# Side-chain substitutions in a minibinder against a cupin barrel

The target is a Cupin 2 conserved barrel domain-containing protein from the Parcubacteria group, and the sequence used here may be a single domain of it.

Target sequence: MSNLSLCVYIPKKVTDDTLAVSPMQGKRLLEPFKSASGSSAIYVLEDCEVDNEFEVHRHEADLWICLEGEVEFEVEGELIDPWTKKNADGSENTLELKAKQGAARGTKKYTLHRGDILLIPAGQPHTHRTLTSARLYIIKIPQSEVPLSDVPGLK

The site spans a short helical stretch and the loop after it (Leu19 to Pro23), plus strand and loop residues including Cys48, Glu49, Glu68 to Glu70, His113, Arg114, Thr132, Ser133 and Arg135. A 91-residue minibinder meets this surface with its first two helices.

Starting binder: MRRLNEGELAGLLRFIYKVRRAFSDHYDAARDAGEPGASERHRASSKLFLRLNRAAQAQDFETARGIVRELQASFPGVQEELLRELLAMVT

Computed backbone of the complex, before any changes:
């Protein structure tokens, strides 16, 4: 039995088929390429008129690739009154932090259009908002855990 | 216009999105060329296409026709042939 993660192959046709269908209202995380191992996840985020809370992932980077539309990212800076996320069973997930929309200071802003790429390292605050619609790849890349003391804005 | 069955509705929604994609291609090129206001016009047209998609899903073709005419009026010269075809599909 191998403990190695499997390679993930994304044929262009699967992306094209995903993009051929108009986005639904709201936020959907599509999994056209389900992971067989649980070591990496490649998703298509489908946003239509969405404004998100801030997040921090202490254990992974997000690689965002805009496939269509327009999305505004707010990254870095210091979160205001963040809290830890809950796992599906209700327990604390201290690797994941959130803060309310607008609850950050000193952030940088990037607007992504088709073909733009944004890499958000572990520990970095981030959010995005999509005033119309967009589809993006999200690739989760494991990284060394950032200590909680290094996360800005715990107060 | 009579109520569409599932297949007919899917075809209409696919065509609406095709026209929206063509608008996006137009404004991506305009933005790359540095044309002022391209991003704002791209966003404005996208908002109308989202409203159009919702109207079509609800089979509210009076509203859908009004939105297509607004697209024609607000974005002259952009994808005119596709907009004429779309208007015919919701009439």
């Amino acid at each position: 039995m191998s403990n190695l993660s499997l390679c993930v192959y994304i044929p262009k046709k699967v992306t094209d088929d995903t993009l051929a269908v108009s986005p639904m209202q709201g936020k959907r995380l599509l999994e056209p390429f389900k992971s067989a191992s649980g070591s990496s996840a490649i998703y298509v985020l489908e946003d239509c008129e969405v404004d998100n809370e801030f997040e921090v992932h202490r254990h992974e980077a997000d690689l965002w690739i805009c496939l269509e539309g327009e999305v505004e990212f707010e990254v870095e800076g210091e979160l205001i009154d963040p809290w830890t996320k809950k796992n599906a069973d209700g327990s604390e997930n201290t690797l994941e932090l959130k803060a309310k929309q607008g609850a950050a200071r000193g952030t940088k802003k990037y607007t992504l259009h088709r073909g733009d790429i944004l890499l958000i390292p572990a520990g970095q605050p981030h959010t995005h908002r999509t005033l119309t619609s967009a589809r993006l790849y999200i690739i989760k890349i494991p990284q060394s855990e950032v200590p909680l003391s290094d996360v800005p804005g715990l107060k | 216009m009579r109520r569409l069955n599932e297949g007919e509705l899917a075809g209409l929604l696919r065509f609406i999105y095709k026209v929206r994609r063509a608008f996006s291609d137009h404004y991506d090129a305009a933005r790359d060329a540095g044309e002022p206001g391209a991003s704002e016009r791209h966003r404005a047209s996208s908002k109308l296409f989202l409203r159009l998609n919702r109207a079509a899903q609800a089979q509210d073709f009076e509203t859908a026709r009004g939105i297509v005419r607004e697209l024609q009026a607000s974005f002259p010269g952009v994808q005119e042939e596709l907009l004429r075809e779309l208007l015919a599909m919701v009439t």

All structures here are computed, and so is every verdict on whether a change strengthens, weakens or maintains binding; nothing is measured. Each candidate is built on and compared with the baseline, meaning the best design so far.

## R21S

R21S, in helix 1, is predicted to leave binding about the same. The binder's Arg21 hydrogen-bonds to the backbone of target Leu19 and forms a salt bridge with Glu68, whereas serine only grazes Arg114. Binder Tyr17 also loses its contacts with Ser22, Pro23 and Glu68. However, neighboring Arg20 picks up a salt bridge to Glu68 and a hydrogen bond to the Ser133 backbone, which may offset the losses. The baseline is unchanged.

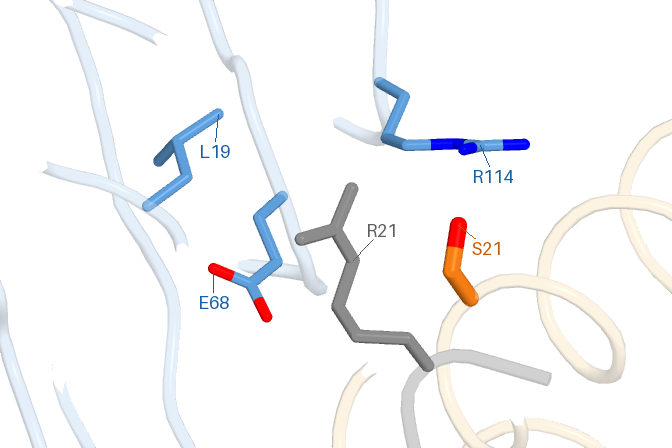
R21S near target Leu19, Glu68 and Arg114, with the old side chain in gray, the new one in orange and target residues in blue. Here and below, any dashes link polar atoms that lie close in one sampled model; the discussion ignores those that don't recur across predictions.

## R20S + R21D

Together, R20S + R21D are expected to reduce affinity sharply. Binder Arg20 had hydrogen-bonded to target Ser133, and Arg21 had engaged Leu19 and Glu68; with both replaced, no reliable binding pose emerges. Plausibly, neither position can now pair with Glu68, and aspartate may repel it, but the two effects cannot be separated. Both arginines stay.

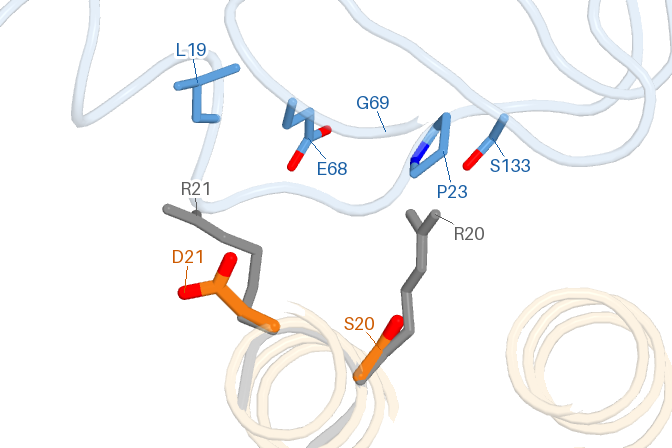
R20S + R21D laid onto the earlier design's pose, with target Leu19, Pro23, Glu68, Gly69 and Ser133.

## R31V

R31V is computed to be strongly unfavorable. Arg31, in binder helix 1, rests against target His113, and the valine candidate cannot be placed on the target with confidence. Valine is short and β-branched, so it may both fall short of the histidine and suit the helix poorly. It is dropped.

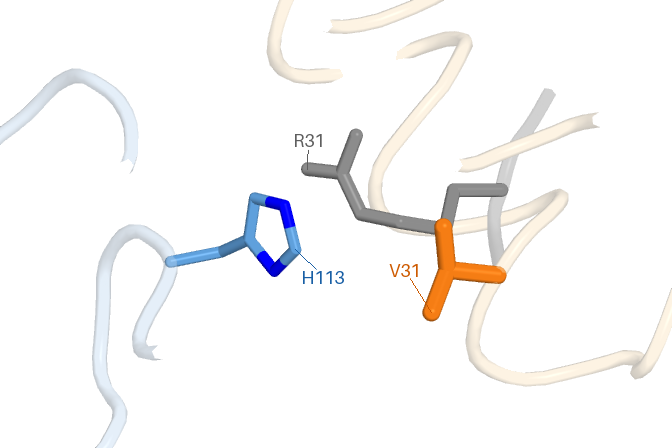
R31V beside target His113.

## R20H + N53Q

The pair R20H + N53Q is predicted to improve binding greatly. In helix 2, Gln53 keeps the hydrogen bond that Asn53 made to target Ser22 and adds one to the Pro23 backbone. In helix 1, His20 gives up the arginine's bond to Ser133 and makes no persistent contact. Elsewhere, binder Asp28 now packs against Arg114, while Arg43 leaves Leu131.

These modest shifts hardly explain so large a gain, and this candidate alone cannot assign it to either substitution. It becomes the baseline.

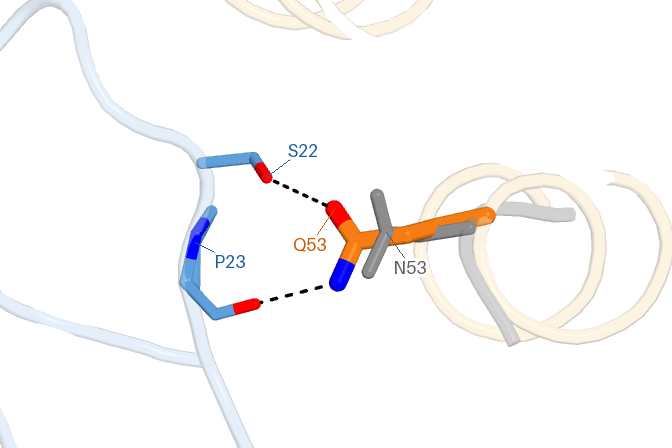
N53Q with target Ser22 and Pro23.

## D28Y

D28Y is expected to reduce affinity. Asp28, in binder helix 1, both packs against and forms a salt bridge with target Arg114. Tyrosine lies against His113 and Arg114 and hydrogen-bonds to the Gly69 backbone, but it has no charge for the salt bridge. Binder Tyr17 also loses its bond to Glu68. The new contacts apparently do not repay these losses, so Asp28 stays.

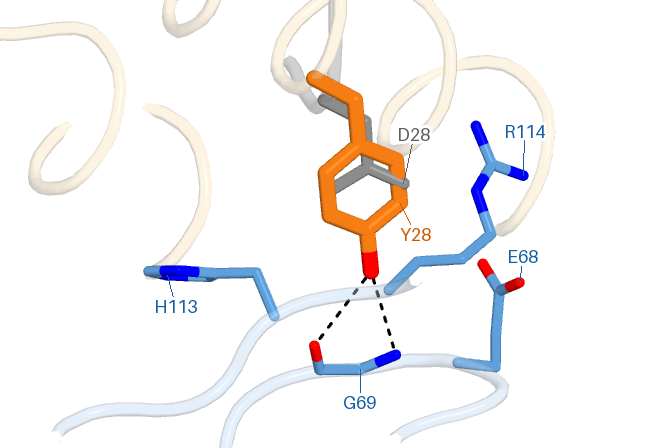
D28Y among target Glu68, Gly69, His113 and Arg114.

## D28L

With D28L, the computed effect is very unfavorable, and no dependable pose is found. Leucine branches much as aspartate does, but puts a nonpolar group where a carboxylate met target Arg114. Unlike tyrosine, it cannot offer a side-chain hydrogen bond in exchange, which may be why it fares worse. The baseline stands.

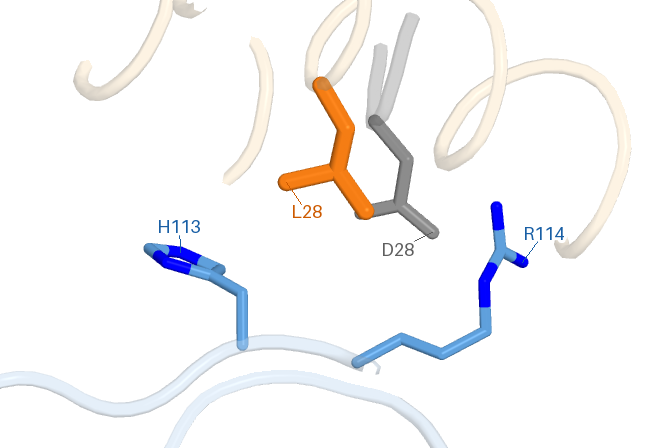
D28L next to target His113 and Arg114.

## R21A

R21A is predicted to impair binding severely. In this baseline, binder Arg21 only brushes target Leu19 and Ala20, yet the alanine candidate has no convincing pose. Those light contacts do not explain the result. Serine was tolerated here when Arg20 could take over Glu68, so one possibility is that His20 cannot provide the same backup. Arg21 is kept.

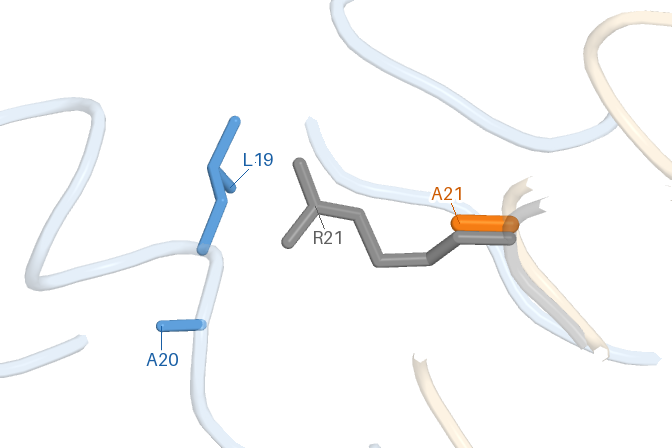
R21A near target Leu19 and Ala20.

## H42Y

H42Y, in helix 2, is computed to be unfavorable. Binder His42 makes only glancing contact with target Gly69. The larger tyrosine reaches Glu70 and packs against it, but binder Asp28 stops packing against Arg114. The added bulk may disturb the fit nearby, and the substitution is not carried forward.

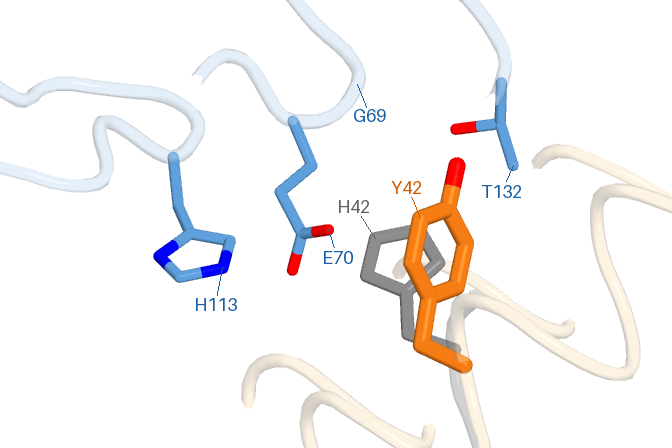
H42Y with target Gly69, Glu70, His113 and Thr132.

## R54S

Affinity is expected to fall with R54S. Arg54, in binder helix 2, forms a salt bridge with target Glu49, while serine makes no lasting contact. Serine has neither the reach nor the charge to pair with that carboxylate, which probably accounts for the drop. Arg54 remains.

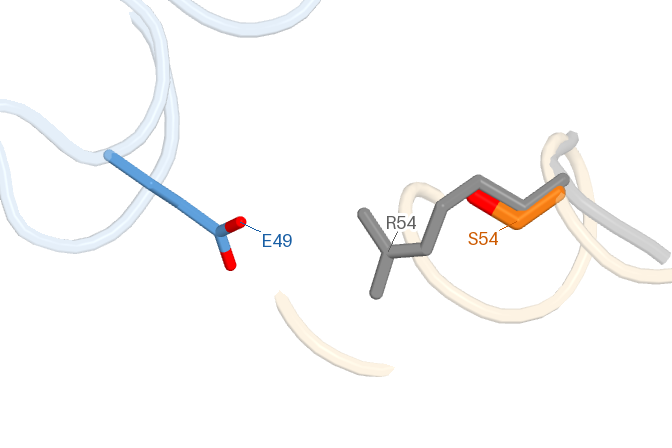
R54S and target Glu49.

## Y17I + R43W

Y17I + R43W is predicted to impair binding greatly. Tyr17, in binder helix 1, had packed along target Ala20 to Pro23 and hydrogen-bonded to Glu68, Arg135 and the Leu19 backbone; isoleucine holds no stable contact. In helix 2, Trp43 trades the arginine's salt bridge with Glu70 for packing against Glu49, Val50, Asp51, Arg129 and Leu131.

The binder shifts on the target, with Asp28 losing Arg114 and Leu50 losing Glu49. Either substitution could drive the move, and neither is kept.

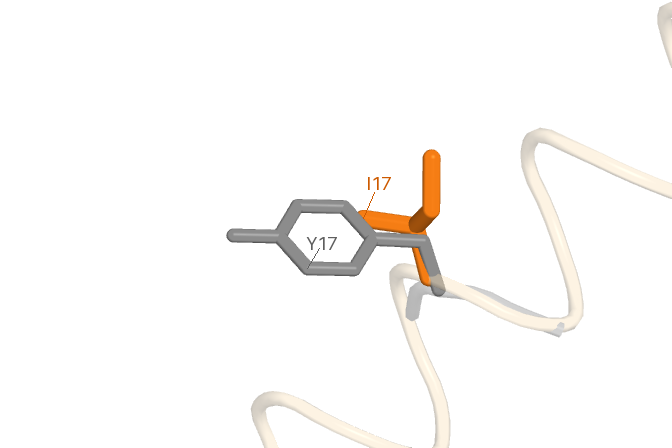
Y17I with the old binder laid onto the new pose, where no target residue is near enough to draw.

## Y17R + K47R

Y17R + K47R is expected to enhance affinity. Binder Arg17 preserves the hydrogen bond to the target's Leu19 backbone and the packing on Ala20, and upgrades the Glu68 hydrogen bond to a salt bridge. It gives up packing along Val21 to Pro23 and sits near the like-charged Arg135. In helix 2, Arg47 packs against Thr132, where Lys47 had rested on Leu131. Binder Arg21 also settles onto Leu19, while Gln53 loses its bond to Ser22.

Pairing with Glu68 is an appealing explanation, but neither substitution is tested alone. Both enter the baseline.

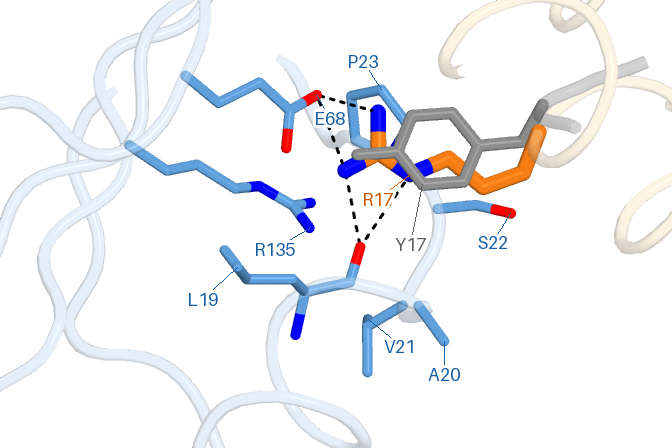
Y17R with target Leu19 to Pro23, Glu68 and Arg135.

## D28E

D28E is computed to be highly unfavorable. Like aspartate, the binder's Glu28 packs against target Arg114 and forms a salt bridge with it, so the contacts do not explain the drop. The extra methylene may cost flexibility on binding or strain the spacing. Taken with tyrosine and leucine, this suggests that length matters here as well as charge. Asp28 is retained.

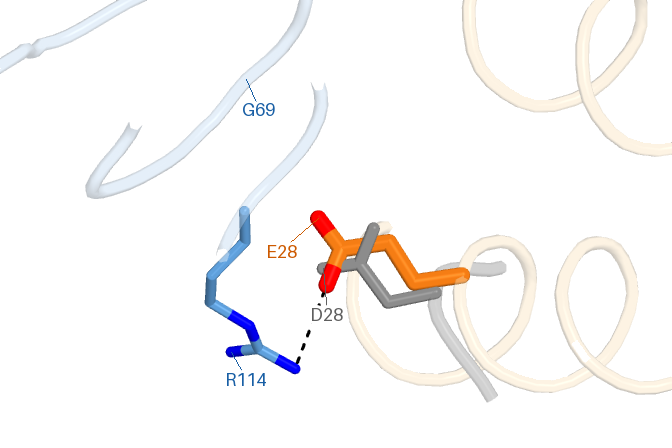
D28E near target Gly69 and Arg114.

## Q53N

Q53N, which restores the starting residue, is predicted to improve binding. Like glutamine, binder Asn53 hydrogen-bonds to the backbone of target Pro23, and it also packs against that proline. Binder Arg43 gains packing on Glu70 and Leu50 on Ser133, so the shorter amide may let helix 2 sit more snugly.

This hints that His20 was behind the earlier gain from R20H + N53Q, although the background has since changed. The candidate becomes the baseline.

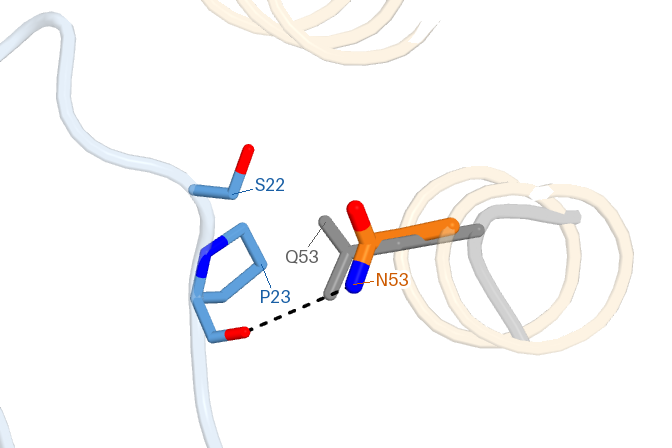
Q53N beside target Ser22 and Pro23.

## H20S

A large loss of affinity is expected from H20S. Binder His20 only skims target Ser133, serine makes no consistent contact, and binder Leu50 no longer packs against Ser133. The direct contacts are too slight to explain this. The histidine ring may instead support the shape of the interface in a way that small serine cannot. His20 stays.

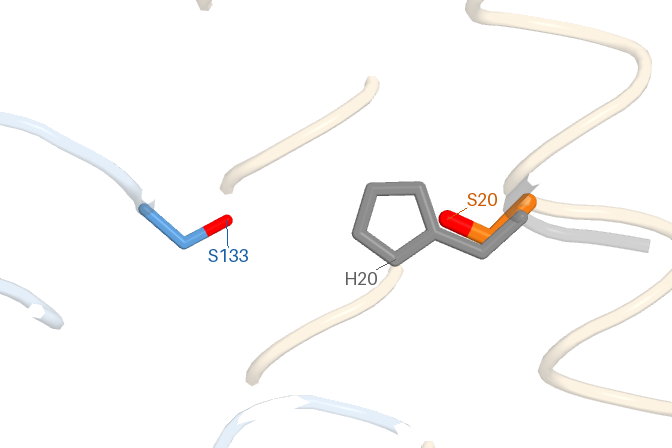
H20S near target Ser133.

## D32E + R47D

D32E + R47D is computed to be strongly unfavorable. Position 32, in binder helix 1, makes only marginal contact with target Arg114 as either acid. Arg47 by now just grazes Thr132, and aspartate in its place brings a negative charge close to target Glu49. That repulsion is the likelier cause, though D32E cannot be excluded. Neither is adopted.

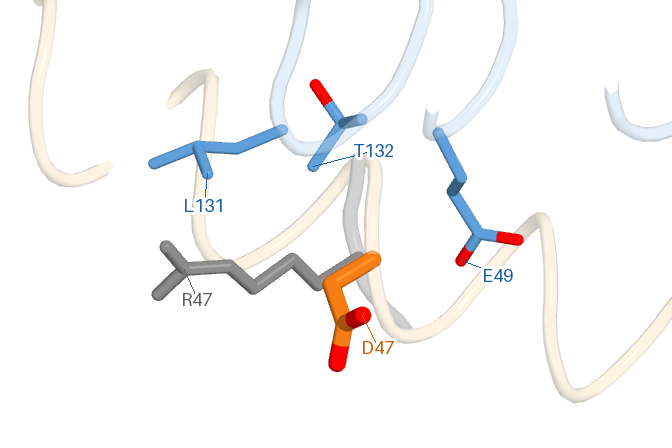
R47D with target Glu49, Leu131 and Thr132.

## What the predictions favor

The best design is the Q53N candidate, which differs from the start by Y17R + R20H + K47R. It has a confidently modelled interface and is predicted to bind far better than the starting binder.

Final binder: MRRLNEGELAGLLRFIRKVHRAFSDHYDAARDAGEPGASERHRASSRLFLRLNRAAQAQDFETARGIVRELQASFPGVQEELLRELLAMVT

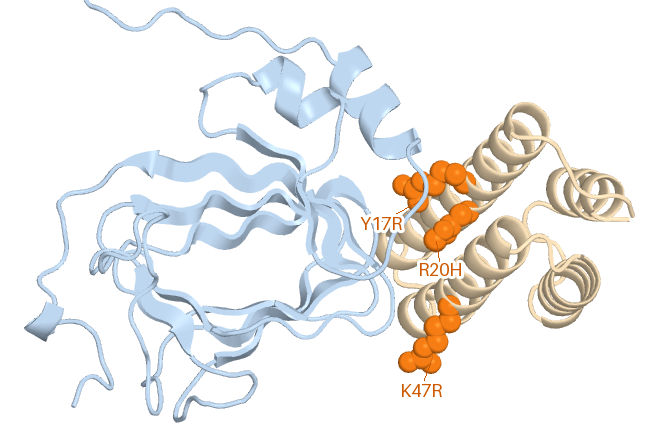
The final complex, with the target in pale blue, the binder in pale orange and side chains that differ from the start as orange spheres.

The predictions favor a binder that matches this site's charges. Binder Arg17, Arg43 and Arg54 meet target Glu68, Glu70 and Glu49, respectively, while Asp25 and Asp28 pair with Arg114. Position 28 is particularly selective, preferring aspartate even to glutamate.

Packing fills in the rest. Binder Leu50, never varied, lies against target Pro23, Cys48, Glu49, Thr132 and Ser133, with Ser46 also on Thr132. The short amide of Asn53 suits Pro23, and the long Arg31 reaches His113. His20 and Arg21 are worth keeping despite their modest contacts.

The predictions argue against shrinking positions 20, 31 or 54, shrinking 21 once His20 is present, or putting tyrosine at 42. On the weaker evidence of paired substitutions, they also discourage acids facing Glu49 or Glu68, and trading the polar side chains at 17 and 43 for hydrophobic ones.